# Designing a minibinder for an adenine-specific DNA methyltransferase

The target is a site-specific DNA-methyltransferase (adenine-specific).

Target sequence: MLKLDEKKIRKGKPIGLPYQGSKKKISKKIIEIIKQNFGTDKPIYDIFGGGGAITAECILNGLEVHYNDLDKDITNAFERVVSQDREWIKSLIVSRTEFTEIKDKENKTTDDFLKLLINSFGNKKRDYLCSKEISDLKYNLAKEIIEKHDVFSGYKQTETYKRSIEKYKQLERLQQLERLEQLQQLQQLQKLNKIKATNKSYHTFSDVSGAILYLDPLMKEVTKKVILINSIVKSFMTGHLK

Starting binder: MSEFERQFREIAAEAAELGEAVYKAFELFAVTFQLSLKYGDDDDDDGDDEELEAEFISIMREALEDVKEELQ

Folding the sequences together gives this model.
């Protein structure tokens, strides 16, 4: 049975892009289980890295990690966020009109991808947040808070927020500015050391030894998981037989 | 004890006969699966947990047989 001293789990918040299928809810626990049962001296391969929650947790725990995902859009987004400053993050909040214009582009940049991700319902990059009336009010309030205050220190304590909530208090959906909360999470990613992703097929990792291969067990490609489990066992047996 | 847990314990016992490293690797993957299933609430797949669990057990069984062949 695997050891877990829960007192040793890192105290900070988990971080990663707000991407569907995010592992932020489990990343801290998974990394601590790895540390206590497999040691801290082997590199970790985050093979289906997605929004980078496992990768980020490895870095925050001082572990060597290799970030991989076939989807270049998500890995480019992760690298872009980590490489920019917090002023650039403020540019990711866009209006409904801007969102629609971006959606209609044939060739989208990494910044376009992030703008669709941040400003969409459920972070699915399909529909702009909320009804038109509510989303316009939220956008205008968020924009004013960004301009007048340090949004990365919180927004609910600002005079701008308090005035607007009092003015529109019968519109309870205005009380949560989800996009400002996401900007705060993105700023936490900027505290990581820069990391370069790879975009390799999981097959390329079957011959890696002396490493921990992290798999996403809910990937729909079940037969591919069998190949990776075998590679994991080989990697651990090689490391133990040294 | 659930059917998943019963079947995984059989797999884990066989993995342990092959070595502690093999056992730990199989346990980690199973723990990762259970945590992912429990906390995957952004996924709206209608709680097909029993079907996902059966599929995971099948994968683990196949992986166990592959490891046995590698160690012979």
């Amino acid at each position: 049975m695997l050891k877990l001293d829960e007192k040793k789990i890192r105290k900070g918040k988990p971080i990663g892009l707000p991407y569907q299928g995010s592992k932020k809810k489990i990343s801290k626990k998974i990394i601590e289980i790895i540390k206590q049962n497999f040691g801290t001296d082997k590199p970790i391969y985050d093979i289906f890295g997605g929004g980078g929650a496992i990768t980020a947790e490895c870095i925050l725990n001082g572990l060597e990690v290799h970030y991989n995902d076939l989807d270049k859009d998500i890995t480019n987004a992760f690298e872009r966020v980590v490489s920019q400053d917090r002023e650039w993050i403020k540019s990711l909040i866009v209006s409904r009109t801007e969102f629609t214009e971006i959606k209609d582009k044939e060739n989208k940049t990494t910044d376009d991808f992030l703008k669709l991700l941040i400003n969409s319902f459920g972070n699915k990059k399909r529909d702009y947040l909320c009804s038109k009336e509510i989303s316009d009010l939220k956008y205008n309030l968020a924009k004013e808070i960004i301009e007048k205050h340090d949004v990365f220190s919180g927004y609910k304590q600002t005079e701008t927020y308090k005035r607007s909530i009092e003015k529109y208090k019968q519109l309870e959906r205005l009380q949560q500015l989800e996009r400002l909360e996401q900007l705060q999470q993105l700023q936490q990613l900027q505290k990581l050391n820069k990391i370069k992703a790879t975009n390799k097929s999981y097959h390329t990792f079957s011959d890696v030894s002396g490493a921990i291969l992290y798999l996403d067990p809910l990937m729909k490609e079940v037969t591919k998981k069998v190949i990776l489990i075998n590679s994991i066992v080989k990697s651990f047996m090689t490391g133990h037989l040294k | 004890m659930s059917e998943f847990e019963r079947q995984f314990r059989e797999i884990a016992a066989e993995a342990a006969e092959l070595g502690e490293a093999v056992y730990k690797a199989f346990e980690l993957f199973a723990v990762t699966f259970q945590l992912s299933l429990k906390y995957g609430d952004d996924d709206d797949d209608d709680g097909d947990d029993e079907e996902l669990e059966a599929e995971f057990i099948s994968i683990m069984r196949e992986a166990l047989e592959d490891v046995k062949e590698e160690l012979q």

Every structure and binding outcome here is a computed prediction, not a measurement.

## Round 1: L28F/I59Q/D66L

In the starting binder, Leu28 rests against the target's Leu2, Ile34 and Phe38, Ile59 meets target Lys225 and Val226, and Asp66 grazes target Asn230. What do these substitutions do to binding?

Result: They strengthen predicted binding, and this design becomes the incumbent, the best so far. Phe28 additionally reaches target Ile33 and Tyr214, perhaps filling that hydrophobic pocket better. Gln59 hydrogen-bonds to target Lys225 and the Lys220 backbone, while Leu66 lies against target Val226. Their individual contributions cannot be separated.

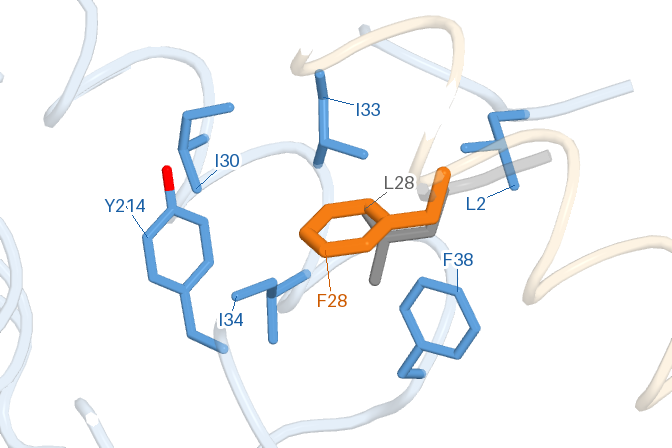
L28F beside target Leu2, Ile33, Phe38 and Tyr214, with the old side chain gray, the new one orange and the target's residues blue. Each close-up shows one of several predicted models, with close polar atoms joined by dashes; the text follows the consensus of the predictions, so the two can differ.

## Round 2: A21S/F28L/F29Q

The binder's Ala21 touches target Phe236, Phe28 occupies its pocket, and Phe29 contacts target Leu215, Ile229 and Ile232. Would these substitutions disrupt binding?

Result: No, predicted binding looks undisturbed, and the incumbent stays. Ser21 loosens from target Phe236, Leu28 gives up target Ile33 and Tyr214, and Gln29 shifts to target Leu228. A new salt bridge between binder Glu62 and target Lys225 may offset the lost packing.

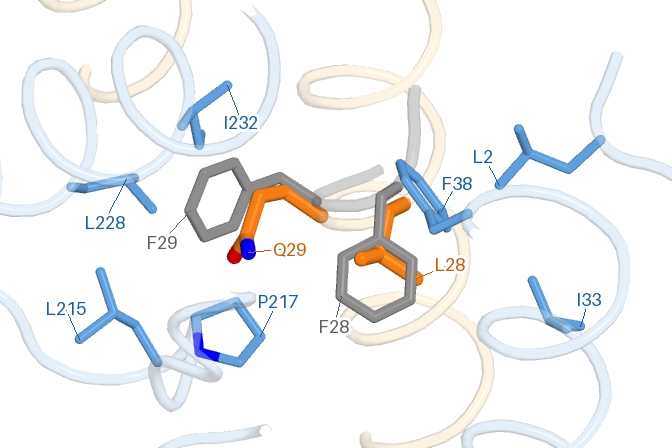
F28L and F29Q among target residues including Leu2, Phe38, Leu215 and Leu228.

## Round 3: A25I/V31T/Q59S

Binder Ala25 only brushes target Ile232, and Val31 sits at the edge of target Leu2 and Ile33. Gln59 hydrogen-bonds to target Lys220 and Lys225. Do these substitutions make a better binder?

Result: Yes, the prediction improves, and all three carry forward. Ile25 settles against target Ile232, Val233 and Phe236, Thr31 remains peripheral, and Ser59 loses the hydrogen bonds. The added hydrophobic burial at 25 is a plausible explanation, though it is not tested alone.

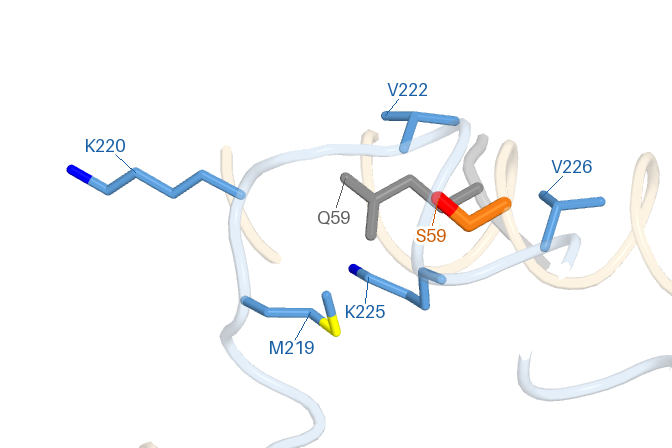
Q59S near target Lys220, Val222, Lys225 and Val226.

## Round 4: F29L

The binder's Phe29, on its second helix, lies against target Leu215, Ile229 and Ile232. What does F29L do to binding?

Result: It strengthens modelled binding, giving a new incumbent. Leu29 keeps target Leu215 and Ile229 but releases Ile232. Along the same helix, binder Ile25, Thr32 and Leu35 gain contact with target Phe38, Tyr214 and Ile26, respectively. The smaller side chain may let the helix seat more snugly.

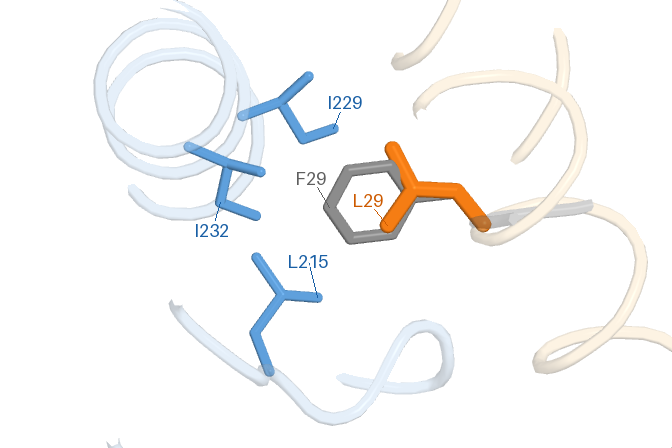
F29L beside target Leu215, Ile229 and Ile232.

## Round 5: F28M

Binder Phe28 now nestles among target Leu2, Ile30, Ile33, Ile34, Phe38 and Tyr214. Would F28M disrupt binding?

Result: Yes, predicted binding suffers, so Phe28 stays. Met28 retains the pocket contacts except target Tyr214, while binder Ile25 slips off target Phe38 and binder Phe26 off target Ile229. A flexible chain may fill this space less well than a flat ring, although leucine was tolerated alongside other changes in round 2.

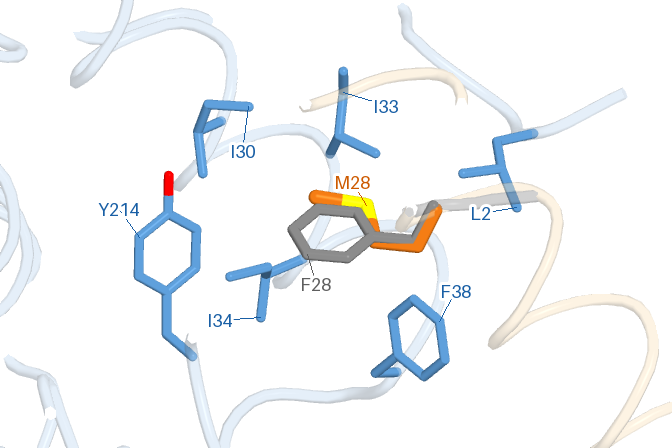
F28M surrounded by target Leu2, Ile30, Ile33, Ile34, Phe38 and Tyr214.

## Round 6: D41N

Asp41, in a binder loop, makes only glancing contact with target Ser22 and Lys25. Does D41N make a better binder?

Result: No, it is predicted to be no different, and the incumbent stands. Asn41 just skims target Leu218, so this outlying charge seems to matter little. Binder Ile25 loses target Phe38 here too, suggesting that this contact is dispensable.

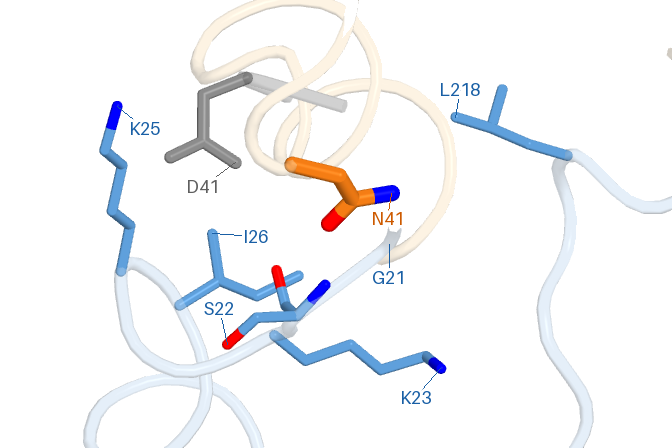
D41N near target Ser22, Lys25 and Leu218.

## Round 7: I25Y/E55I/A63W

Binder Ile25 touches target Phe38, Ile232, Val233 and Phe236. On the binder's third helix, Glu55 meets target Val222, and Ala63 meets target Val226 and Ile229. What do these substitutions do to binding?

Result: They weaken predicted binding sharply and are dropped. Tyr25 keeps only target Ile232 and Phe236, Ile55 finds no steady partner, and Trp63 trades target Val226 for Val233. Binder Tyr23 also loses its hydrogen bond to the target's Met1 backbone. The bulky rings may wedge the surfaces apart, but no single substitution can be blamed.

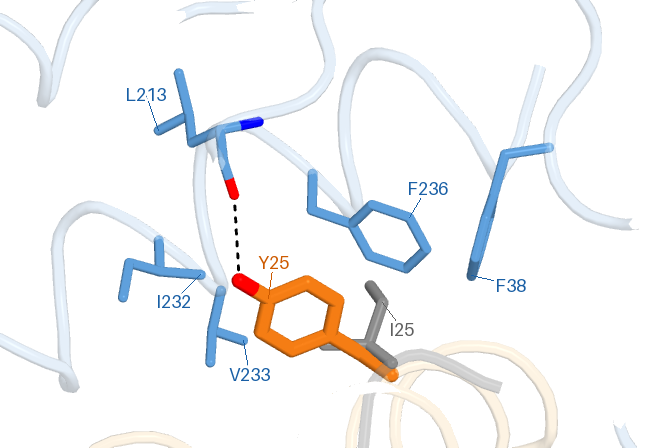
I25Y beside target Phe38, Ile232, Val233 and Phe236.

## Round 8: I25F

The binder's Ile25 bridges target Phe38 and the helix carrying Ile232, Val233 and Phe236. Would I25F alone disrupt binding?

Result: Yes, severely in the model, so Ile25 stays. Phe25 still touches that helix but misses target Phe38. Binder Phe26, Phe28 and Ala63 lose target Ile229, Ile30 and Val226, respectively. As with tyrosine, the ring is probably too bulky for a site that suits a compact, branched side chain.

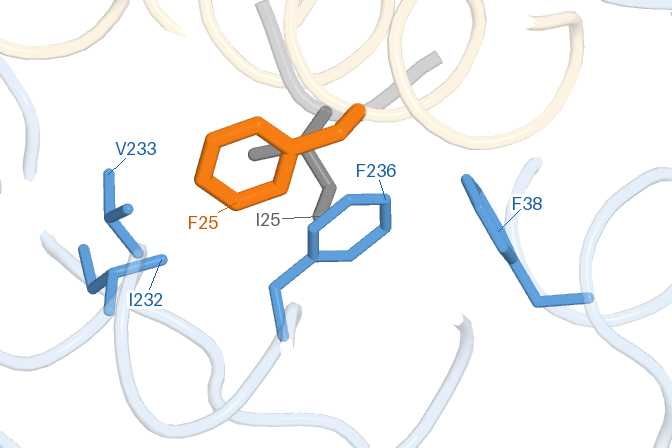
I25F with target Phe38, Ile232, Val233 and Phe236.

## Round 9: V22I/Y23F/D41E

Binder Val22 grazes target Val233 and Met237, Tyr23 hydrogen-bonds to the target's Met1 backbone, and Asp41 brushes target Ser22 and Lys25. Do these substitutions make a better binder?

Result: No, a far worse one by prediction, and none is kept. Ile22 gains target Phe236 and Glu41 rests on target Lys25, but Phe23 lacks the hydroxyl for the hydrogen bond. Binder Ile25 also loses target Phe38 and Val233. The missing bond or crowding from Ile22 could be responsible.

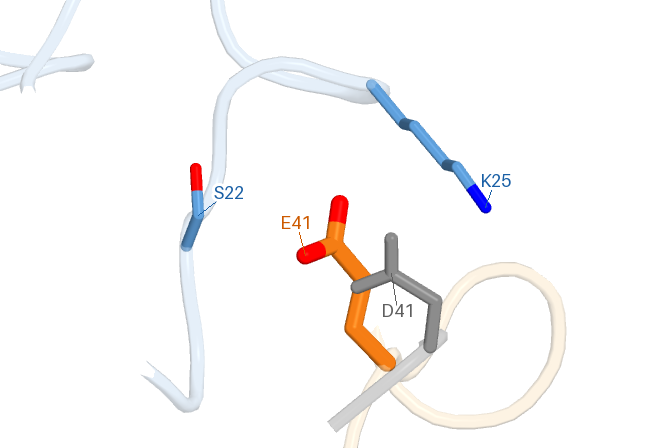
D41E beside target Ser22 and Lys25.

## Round 10: S59F

The binder's Ser59 now rests against target Lys225. What does S59F do to binding?

Result: It greatly weakens computed binding, so Ser59 remains. Phe59 spreads across target Val222, Lys225, Val226 and Ile229, yet binder Glu55 loses target Val222 and binder Phe26 loses target Ile229. Isoleucine, glutamine and serine have all been accommodated here, so the broad, rigid ring may displace its neighbors.

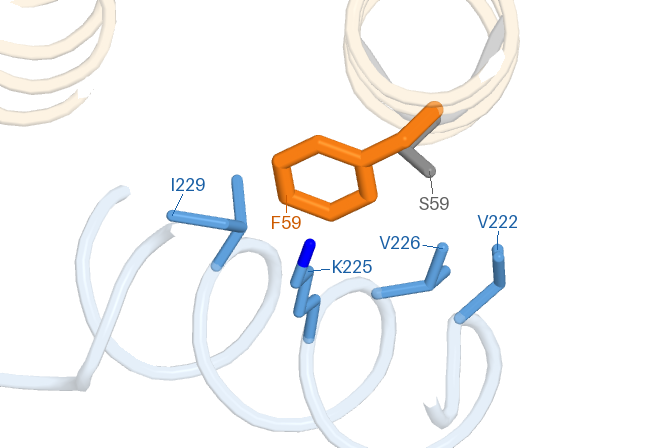
S59F against target Val222, Lys225, Val226 and Ile229.

## Round 11: L37V

Binder Leu37 leans on Leu218, in a target loop. Would L37V disrupt binding?

Result: No, modelled binding holds steady, and the incumbent is retained. The shorter Val37 hardly reaches target Leu218. Binder Phe33 and Ser36 also cover that residue, which may make the loss easy to absorb.

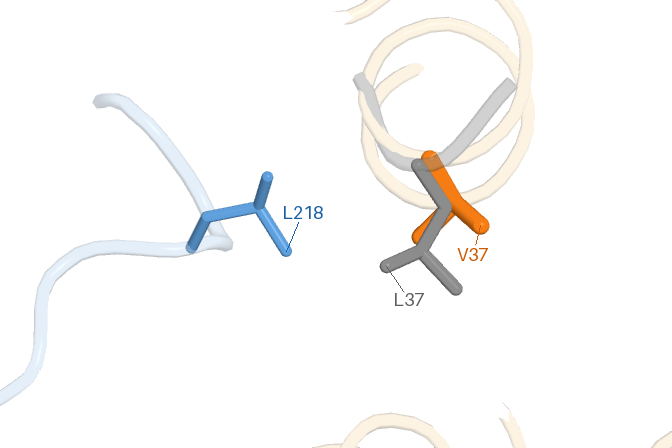
L37V next to target Leu218.

## Round 12: S36Q/L66K/E70I

Binder Ser36 touches target Leu218, Leu66 contacts target Asn230, and Glu70 forms a salt bridge with target Lys234. Do these substitutions make a better binder?

Result: No, a worse one in the prediction, so they are set aside. Gln36 adds target Ile26 and Pro217, Lys66 moves to target Val226, and Ile70 meets target Asn230 without the salt bridge. Removing an acid and adding a base probably suits this lysine-rich target helix poorly, though Gln36 could also contribute.

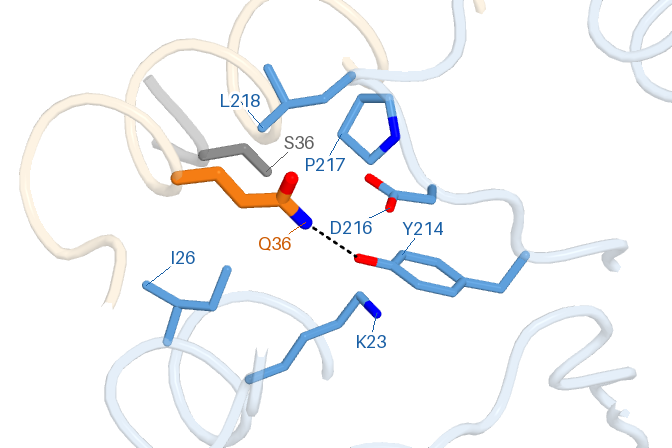
S36Q near target Ile26, Pro217 and Leu218.

## Round 13: T32W/F33M/E70S

Binder Thr32 sits against target Ile30, Tyr214 and Pro217, Phe33 covers target Pro217 and Leu218, and Glu70 pairs with target Lys234. What do these substitutions do to binding?

Result: They weaken predicted binding substantially, and the incumbent holds. Trp32 adds target Leu215 and Asp216 and hydrogen-bonds to target Tyr214, which binder Phe28 no longer touches. Met33 keeps the old partners, while Ser70 has no lasting contact. Crowding at 32, the lost salt bridge, or both may outweigh the gains.

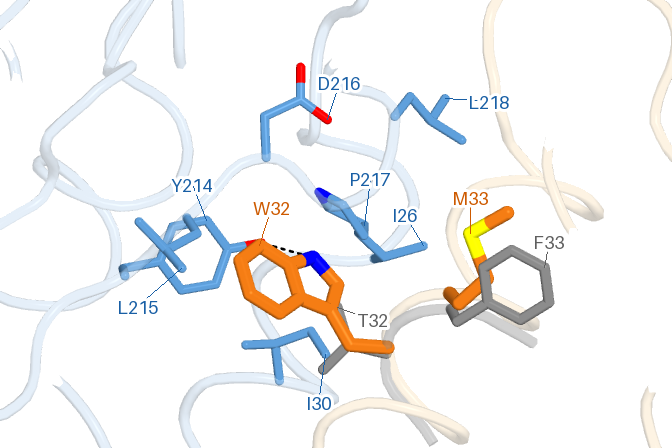
T32W and F33M near target Ile30, Tyr214, Pro217 and Leu218.

## Round 14: F28W/E55K/E70M

Binder Phe28 fills the pocket lined by target Ile30 and Tyr214, Glu55 touches target Val222, and Glu70 pairs with target Lys234. Would these substitutions disrupt binding?

Result: Yes, predicted binding drops steeply, and they are discarded. Trp28 loses target Ile30, Lys55 stays on target Val222, and Met70 touches target Lys234 without pairing charges. Tryptophan may overfill the pocket, and losing both acids likely reduces attraction to the target's lysines.

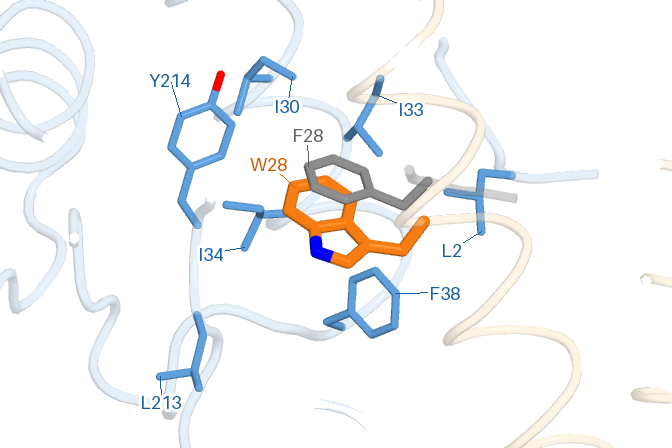
F28W among target Leu2, Ile30, Ile33, Ile34, Phe38 and Tyr214.

## Round 15: I25F/F28L/Y39F

Binder Ile25 and Phe28 both touch target Phe38 from their adjoining hydrophobic sites, while Tyr39 lies on target Lys25 and Ile26. Do these substitutions make a better binder?

Result: No, the predicted binder is much worse, and the incumbent stays. Phe25 holds only target Val233 and Phe236, Leu28 loses target Ile30, Ile33 and Tyr214, and Phe39 keeps its partners. I25F alone was already very costly, and shrinking its neighbor apparently fails to rescue it.

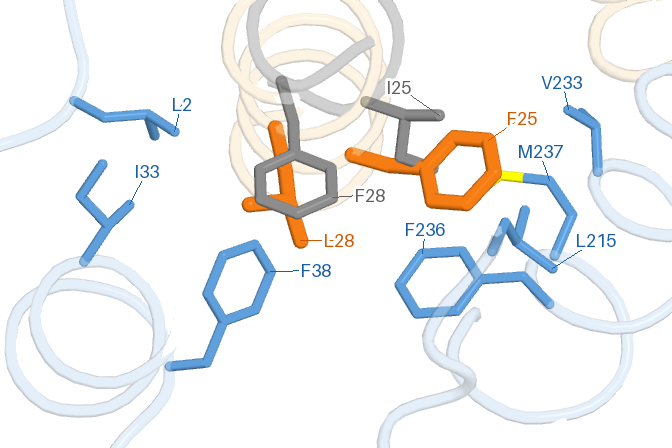
F28L and I25F near target Leu2, Phe38, Val233 and Phe236.

## The best design

The round 4 design is best overall, carrying A25I/L28F/F29L/V31T/I59S/D66L. It is predicted to bind far better than the start, with a confidently modelled interface.

Final binder: MSEFERQFREIAAEAAELGEAVYKIFEFLATTFQLSLKYGDDDDDDGDDEELEAEFISSMREALELVKEELQ

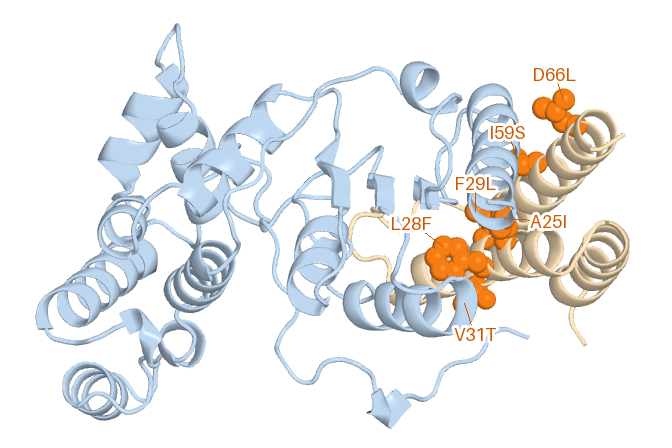
The final complex, with the target pale blue, the binder pale orange and side chains that differ from the start as orange spheres.

## What does this target want from a binder?

The predictions favor closely fitted hydrophobic side chains on the binder's second helix: isoleucine at 25 against target Ile232, Val233 and Phe236, phenylalanine at 28 in the pocket between target Leu2 and Tyr214, and leucine at 29 against target Leu215 and Ile229. On the third helix, serine at 59 is preferred to phenylalanine.

Evidence from combined substitutions is less certain, but favors small residues at binder positions 32 and 63, Tyr23 for its hydrogen bond to target Met1, and Glu70 for its salt bridge to target Lys234. Binder positions 37 and 41 tolerate the conservative changes tested alone.

The predictions argue against aromatic rings at binder positions 25 and 59, methionine at 28, and probably added positive charge facing the target's lysines. A side chain that touches more of the target can still lower predicted binding, perhaps by unseating its neighbors.